The starting design is a 120-residue nanobody with no well-defined position on its target, human probable carboxypeptidase X1 (CPXM1). All structures and outcomes here are predictions about the interface, untested by experiment.

Target sequence: TGCPPLGLESLRVSDSRLEASSSQSFGLGPHRGRLNIQSGLEDGDLYDGAWCAEEQDADPWFQVDAGHPTRFSGVITQGRNSVWRYDWVTSYKVQFSNDSRTWWGSRNHSSGMDAVFPANSDPETPVLNLLPEPQVARFIRLLPQTWLQGGAPCLRAEILAC

Starting nanobody: EVQLLESGGGEVQPGGSLRLSCAASGFTFSSYAISWYRQAPGKQREWVSTIYSGGKTNYAESVKGRFTISRDNAKNTLYLQMSSLRAEDTAVYYCARHVSTGSTYAFDYWGQGTLVTVKP

This is the structural model for those sequences.
């Protein structure tokens, strides 16, 4: 059995607990990086269908503050929900922190290196990655490593925690 | 209920400066990202800048280096410090709160706007 969602999709995790390294616009900000969020209905609206980092951001990250020590067990990602523009992250790393200052990574124990998780290949299909080992921390970051060629790092996410 | 009230607009010479304010009431201001938008006559409303609840900021390319967004959570007030103003900055400036939803519908709260005129 899997651990339940932390609450990005359900809005149990408030916008104030989501941050990012950069955003292309307000409508592509971290508050839009919630699993299954849908692009808004009007042209030029402020409710696009993902978080998207700026193209020039050399170290993009999307951060969730759980508000208290939390046992993180998995991550679900989607690409950008849009009717005429498609972007998605194709791989990412995961980091944890208790104070948002000192970070440690989810590790691949066979290699001794940070684990790299395969992510999305289309805008909508959710991809689940279980962490190699659950981690107890307050903050979790997703760090896009690769994304759609010619595009930008864009994602929607849910975090699994027990 | 939710109210956003912009002020501080006026006429200014090119290269001049203005500071816009947005007073917020009716919601927990510190918990929301708040943005500035502007609309020039005959144009669509365009995004200018956002400040997130954690204090991070983002800017449209056209205003980077010239405009600074800030917030005072104790006074429930959003600010936009504008400098090196140009004629193309002439517009009505609005502040706005946006909410995230799991639906295709989102609810915007907009202020009434404050006019900034940069003389040619």
């Amino acid at each position: 059995t899997g651990c339940p969602p932390l609450g990005l999709e359900s809005l149990r995790v408030s916008d104030s607990r989501l941050e990012a390294s950069s955003s292309q616009s307000f409508g592509l900000g971290p508050h839009r990086g919630r699993l299954n969020i849908q692009s808004g209905l009007e042209d030029g609206d402020l409710y696009d269908g993902a978080w998207c980092a700026e193209e020039q951001d050399a170290d993009p990250w999307f951060q969730v503050d759980a508000g208290h020590p939390t046992r993180f067990s998995g991550v679900i990602t989607q690409g950008r929900n849009s009717v005429w523009r498609y972007d998605w992250v194709t791989s990412y790393k995961v980091q944890f922190s208790n104070d948002s200052r000192t970070w440690w990574g989810s590790r691949n124990h066979s290699s001794g290196m940070d684990a790299v998780f395969p992510a999305n290949s289309d805008p909508e299909t959710p991809v689940l990655n279980l962490l190699p080992e659950p981690q107890v921390a307050r903050f979790i970051r997703l760090l896009p490593q690769t994304w759609l060629q010619g595009g930008a790092p864009c994602l929607r996410a849910e975090i699994l925690a027990c | 209920e939710v109210q956003l009230l912009e002020s501080g607009g006026g006429e200014v010479q090119p290269g001049g400066s203005l500071r816009l304010s947005c007073a917020a009431s009716g919601f927990t201001f510190s918990s929301y990202a708040i943005s500035w938008y502007r609309q020039a006559p005959g144009k669509q409303r365009e995004w200018v800048s956002t400040i997130y609840s954690g204090g991070k900021t983002n800017y449209a390319e056209s205003v980077k280096g010239r405009f600074t967004i800030s917030r005072d959570n104790a006074k429930n007030t959003l600010y936009l410090q504008m400098s090196s103003l140009r004629a193309e900055d002439t517009a009505v400036y609005y502040c706005a709160r946006h909410v995230s939803t799991g639906s295709t519908y989102a609810f915007d709260y907009w202020g009434q706007g404050t006019l900034v005129t940069v003389k040619p």

Numbering runs sequentially along each chain, not by an antibody scheme, and residues belong to the binder unless marked as the target's. Each design is made from, and compared with, the best so far, called the reference.

## Design 1

S31->H + T50->R + S100->Y enlarges one small hydroxyl residue in each binding loop (CDR1, CDR2 and CDR3). None of the old residues has an assignable partner. The prediction is just as poor as before, with the binder still unplaced, and the swaps are dropped.

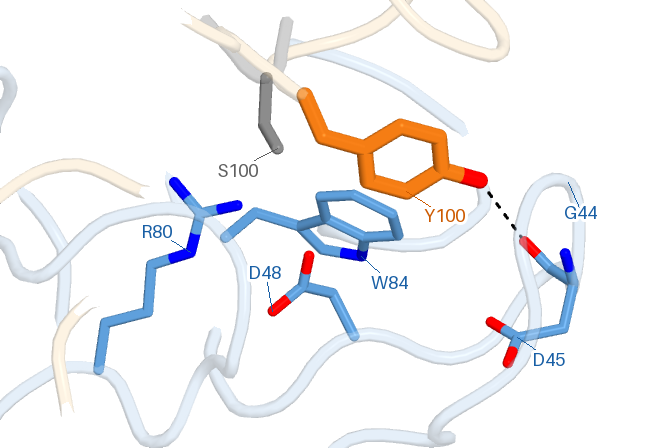
S100->Y near target D45, D48 and W84, with the old binder overlaid on the new pose (old side chain gray, new orange, target blue). Here and below, any dashes link polar atoms that lie close in one sampled model; a bond that most other predictions lack is treated as absent in the text.

## Design 2

V99->G + T101->K + T104->W adds flexibility, a positive charge and a large ring to CDR3, whose contacts are undefined. The calculation rates both designs equally poorly. No dependable pose emerges, and the start remains the reference.

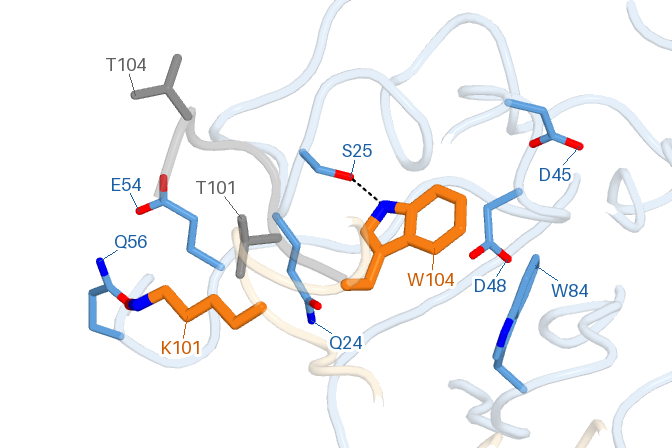
T104->W and T101->K near target Q24, D45 and W84, with the old binder overlaid.

## Design 3

T50->R alone replaces a CDR2 threonine that has no known partner. The result is an equally poor prediction, but this design becomes the reference. R50 is thus carried forward without a settled pose or evidence of benefit.

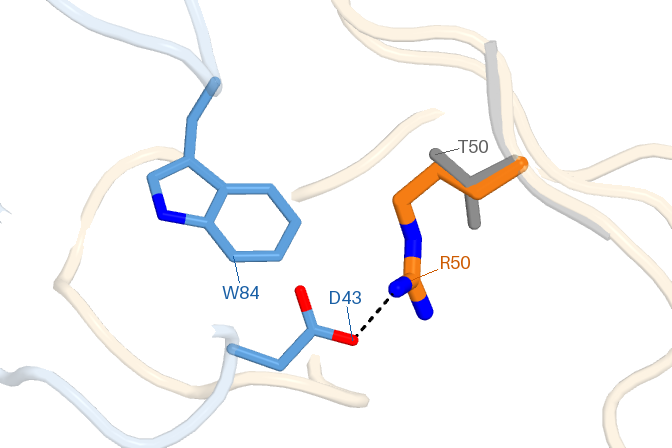
T50->R beside target D43 and W84, with the old binder overlaid.

## Design 4

S100->Y + G102->S enlarges two CDR3 residues whose contacts are unknown. By the score, the design is no better than the reference. Its placement stays uncertain, and neither swap is kept.

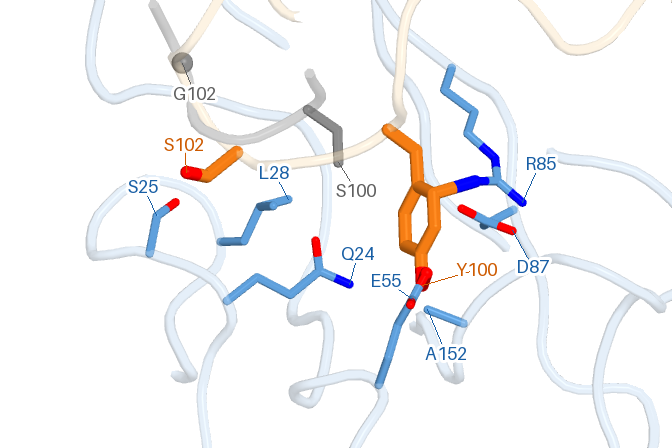
S100->Y and G102->S near target Q24, S25, L28 and R85.

## Design 5

S100->Y + T101->P pairs the tyrosine with a backbone-stiffening proline, again at positions without defined partners. The prediction remains poor and offers no trustworthy contacts to interpret. The reference stands.

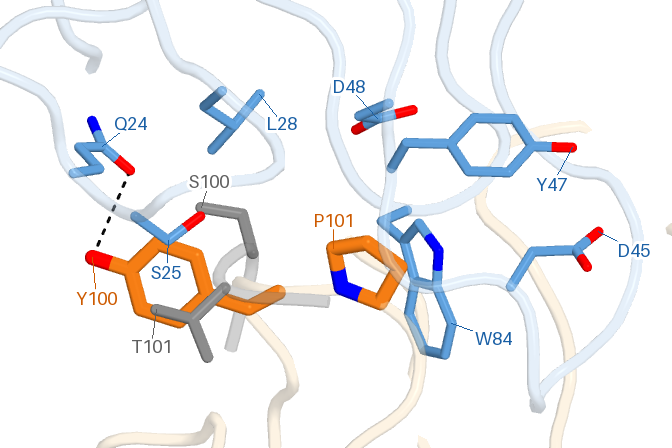
S100->Y and T101->P near target L28, Y47, D48 and W84.

## Design 6

S53->T + G102->S + F107->Y makes one small change in CDR2 and two in CDR3, where no contacts are yet established. The design comes out far ahead in the prediction and becomes the reference.

The binder now has a defined seat on the target's loops. T53 hydrogen-bonds to the backbone of target S82 and V83 and rests against target V83, R85 and Y86. S102 lies against target W84, while Y107 has no lasting contact. Threonine's branched side chain may both steady CDR2 and add packing surface. G102->S did not rescue design 4, but no swap is isolated here, so the credit stays with the group.

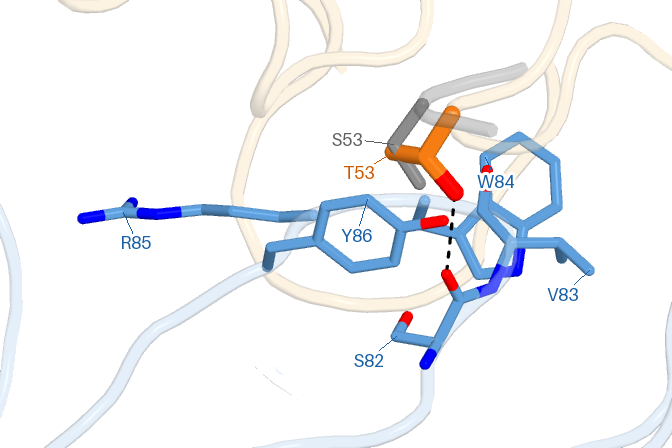
S53->T beside target S82, V83, W84, R85 and Y86.

## Design 7

Y52->I + S100->D alters two contact residues. Y52 hydrogen-bonds to target D43 and leans on target V83 and W84. S100 hydrogen-bonds to target Q24 and, through its backbone, target R80, and touches target R85.

The pair is predicted to impair binding severely and is discarded. The defined pose disappears. Isoleucine lacks tyrosine's ring and hydroxyl, and aspartate may bring charge where it is poorly accommodated; either could be responsible.

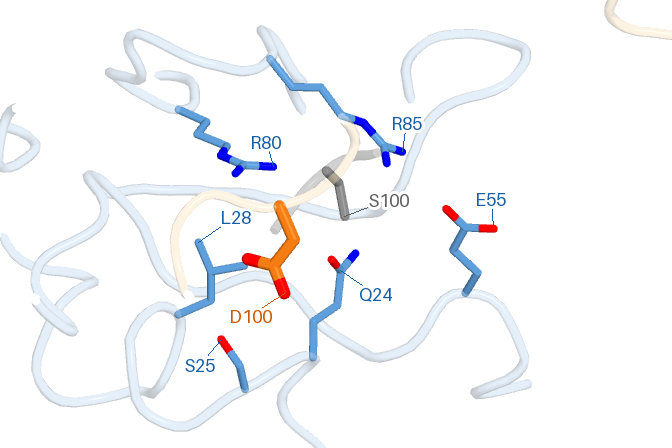
S100->D near target Q24, E55, R80 and R85.

## Design 8

The swaps are S31->N + S100->Y + T101->P. S31 touches target Y86 and shares a backbone hydrogen bond with it, S100 meets target Q24, R80 and R85, and T101 has no regular partner. The calculation favors this design, which becomes the reference.

The pose shifts, though N31 keeps the contacts of S31. Y100 lies against target S25, G27 and L28, hydrogen-bonding to target S25 and the backbone of target G27 and L46. P101 meets target W84, and V99 now engages target R80 and R85. The two new rings plausibly broaden the interface. They did not help in design 5, so any benefit seems to depend on the surrounding swaps.

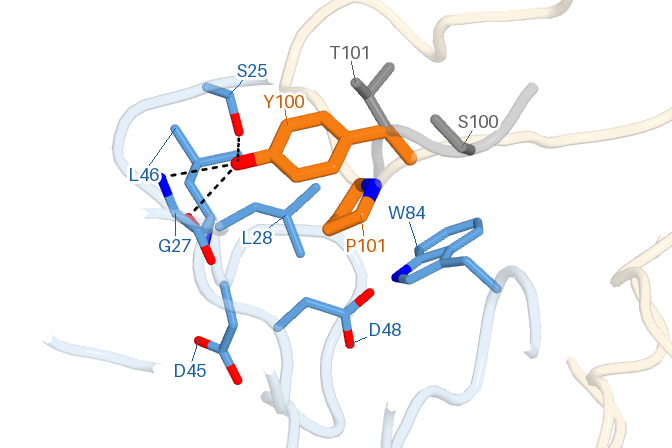
S100->Y and T101->P among target S25, G27, L28, L46 and W84.

## Design 9

V99->D + T104->K puts two charges into CDR3. V99 rests on target R85 and bonds through its backbone to target R80; T104 has no stable contact. The design is inferior by the score and is set aside.

D99 forms a salt bridge with target R85 but sits near the like charge of target E55, and K104 finds no partner. Y100 trades its bond to target S25 for the backbone of target D43 and G44. T53 loses its packing with target V83, and H98 with target W84. These losses may outweigh the salt bridge.

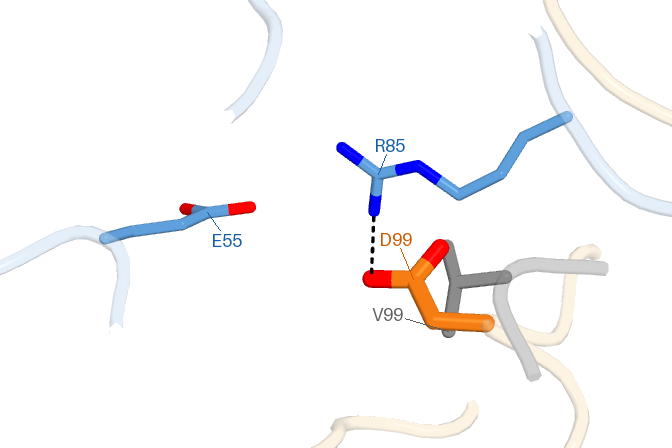
V99->D with target E55 and R85.

## Design 10

N31->E + H98->M replaces the asparagine against target Y86 and the histidine against target W84. The calculation strongly disfavors the pair, and the reference is unchanged. The binder can no longer be placed reliably. A charge beside target Y86 or the loss of a ring beside target W84 could explain this, but the effects are not separated.

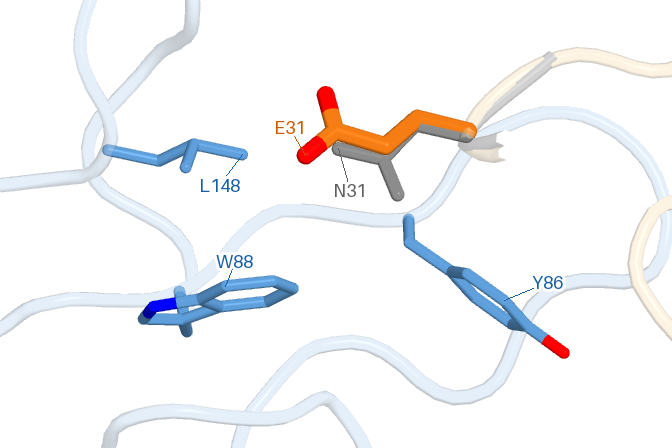
N31->E near target Y86, W88 and L148.

## Design 11

V99->D + S103->G + T104->K repeats design 9 with one addition. V99 contacts target R80 and R85, S103 only grazes target L46, and T104 has no partner. This combination is predicted to improve binding, and all three swaps are carried forward.

D99 again pairs with target R85 near target E55. Y100 leaves target S25 and its bond to target G27, gaining packing and a hydrogen bond to the backbone at target Y47. T53 adds a hydrogen bond to target Y86. Only G103 distinguishes this design from design 9, yet it makes no persistent contact. Glycine probably lets CDR3 adopt a shape that accommodates the other swaps.

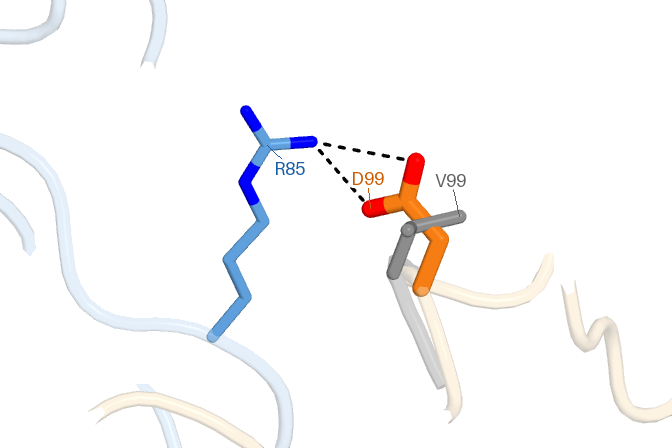
V99->D beside target R85.

## Design 12

H98->L exchanges the ring lying against target W84 for an aliphatic side chain. The design comes out about level, and H98 stays.

L98 only brushes target W84, Y52 loses its packing there, and Y100 releases target Y47. D99 gains a salt bridge with target R80, which may compensate, although it also nears the like charge of target D48.

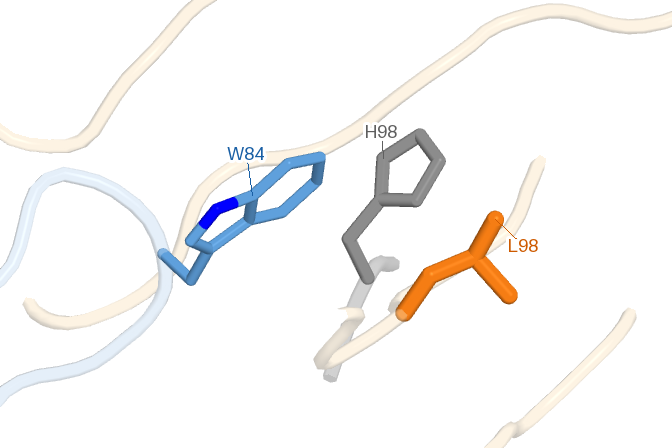
H98->L beside target W84.

## Design 13

In R50->T + K104->W + Y105->S, only the first swap removes a steady contact: R50 forms a salt bridge with target D43 and lies along target W84. The design comes out behind in the prediction and is dropped.

T50 scarcely reaches target W84, W104 and S105 find no partners, and T53 loses contacts with target S82, V83 and W84. Losing arginine's charge and reach is a plausible cause, but the CDR3 swaps may also contribute.

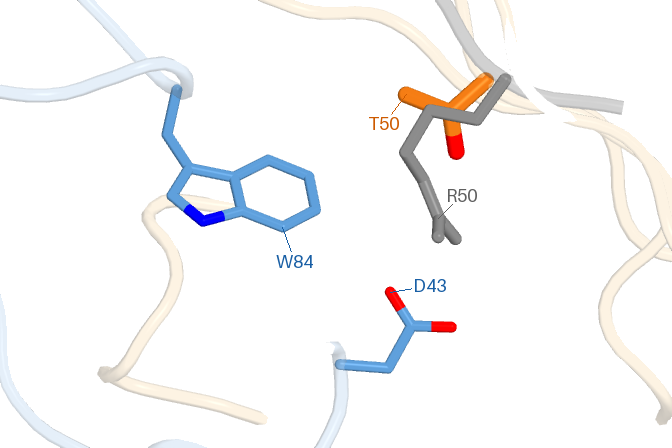
R50->T with target D43 and W84.

## Design 14

Y105->S alone removes a ring with no consistent target contact. Predicted binding is essentially unchanged, and the reference keeps Y105. Serine makes no steady contact either, suggesting that this position contributes little.

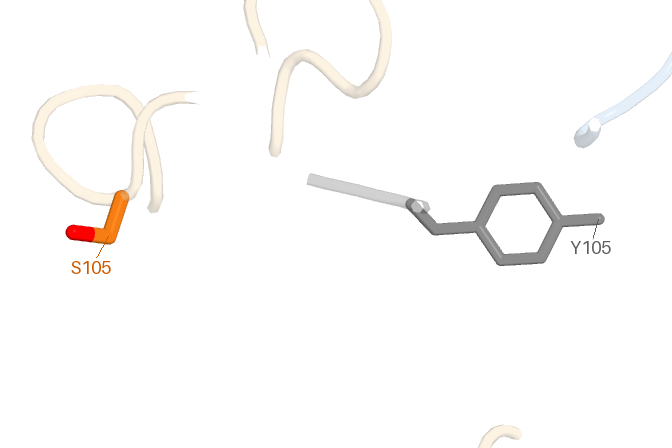
Y105->S with the old binder overlaid and no target residue close enough to draw.

## Design 15

K104->W + Y105->S changes two neighbors, neither of which holds the target. The design is disfavored by the calculation and is not kept.

W104 now rests against target S25, G27 and L46. Since Y105->S alone is neutral, the tryptophan swap is the likely cause, although its added contacts do not explain the decline. The setback in design 13 therefore cannot be assigned to R50->T alone.

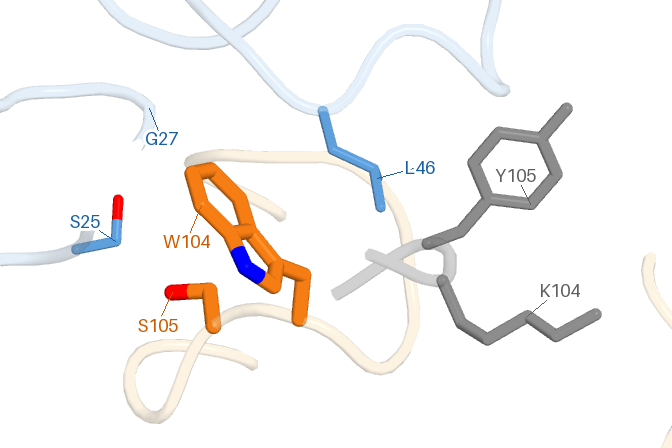
K104->W and Y105->S with target S25, G27 and L46, with the old binder overlaid.

## What the predictions favor

Design 11 is the best overall. It is far superior to the start by the score, and its interface is predicted with moderate confidence.

Final nanobody: EVQLLESGGGEVQPGGSLRLSCAASGFTFSNYAISWYRQAPGKQREWVSRIYTGGKTNYAESVKGRFTISRDNAKNTLYLQMSSLRAEDTAVYYCARHDYPSGKYAYDYWGQGTLVTVKP

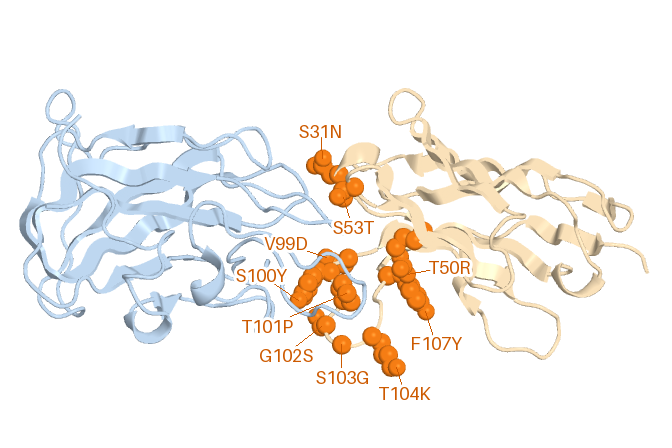
The final complex, with the target pale blue, the binder pale orange and side chains that differ from the start as orange spheres.

The predictions favor a binder that surrounds target W84 and pairs with the backbone of its loop. A33, R50, Y52, T53, H98, Y100 and P101 all pack around that tryptophan. N31, A33 and T53 make backbone-to-backbone hydrogen bonds with target Y86, W84 and V83, respectively, and the small, branched threonine appears to suit this close approach.

Around that center, the favored design places a long cation at 50 and a tyrosine at 52 toward target D43, and a tyrosine at 100 against target L28 and L46 through D48. An acid at 99 pairs with target R85, but comes out ahead only with glycine at 103.

The changes to avoid are Y52->I + S100->D and N31->E + H98->M, each of which abolishes the defined pose, and tryptophan at 104, which can add contact while lowering predicted binding.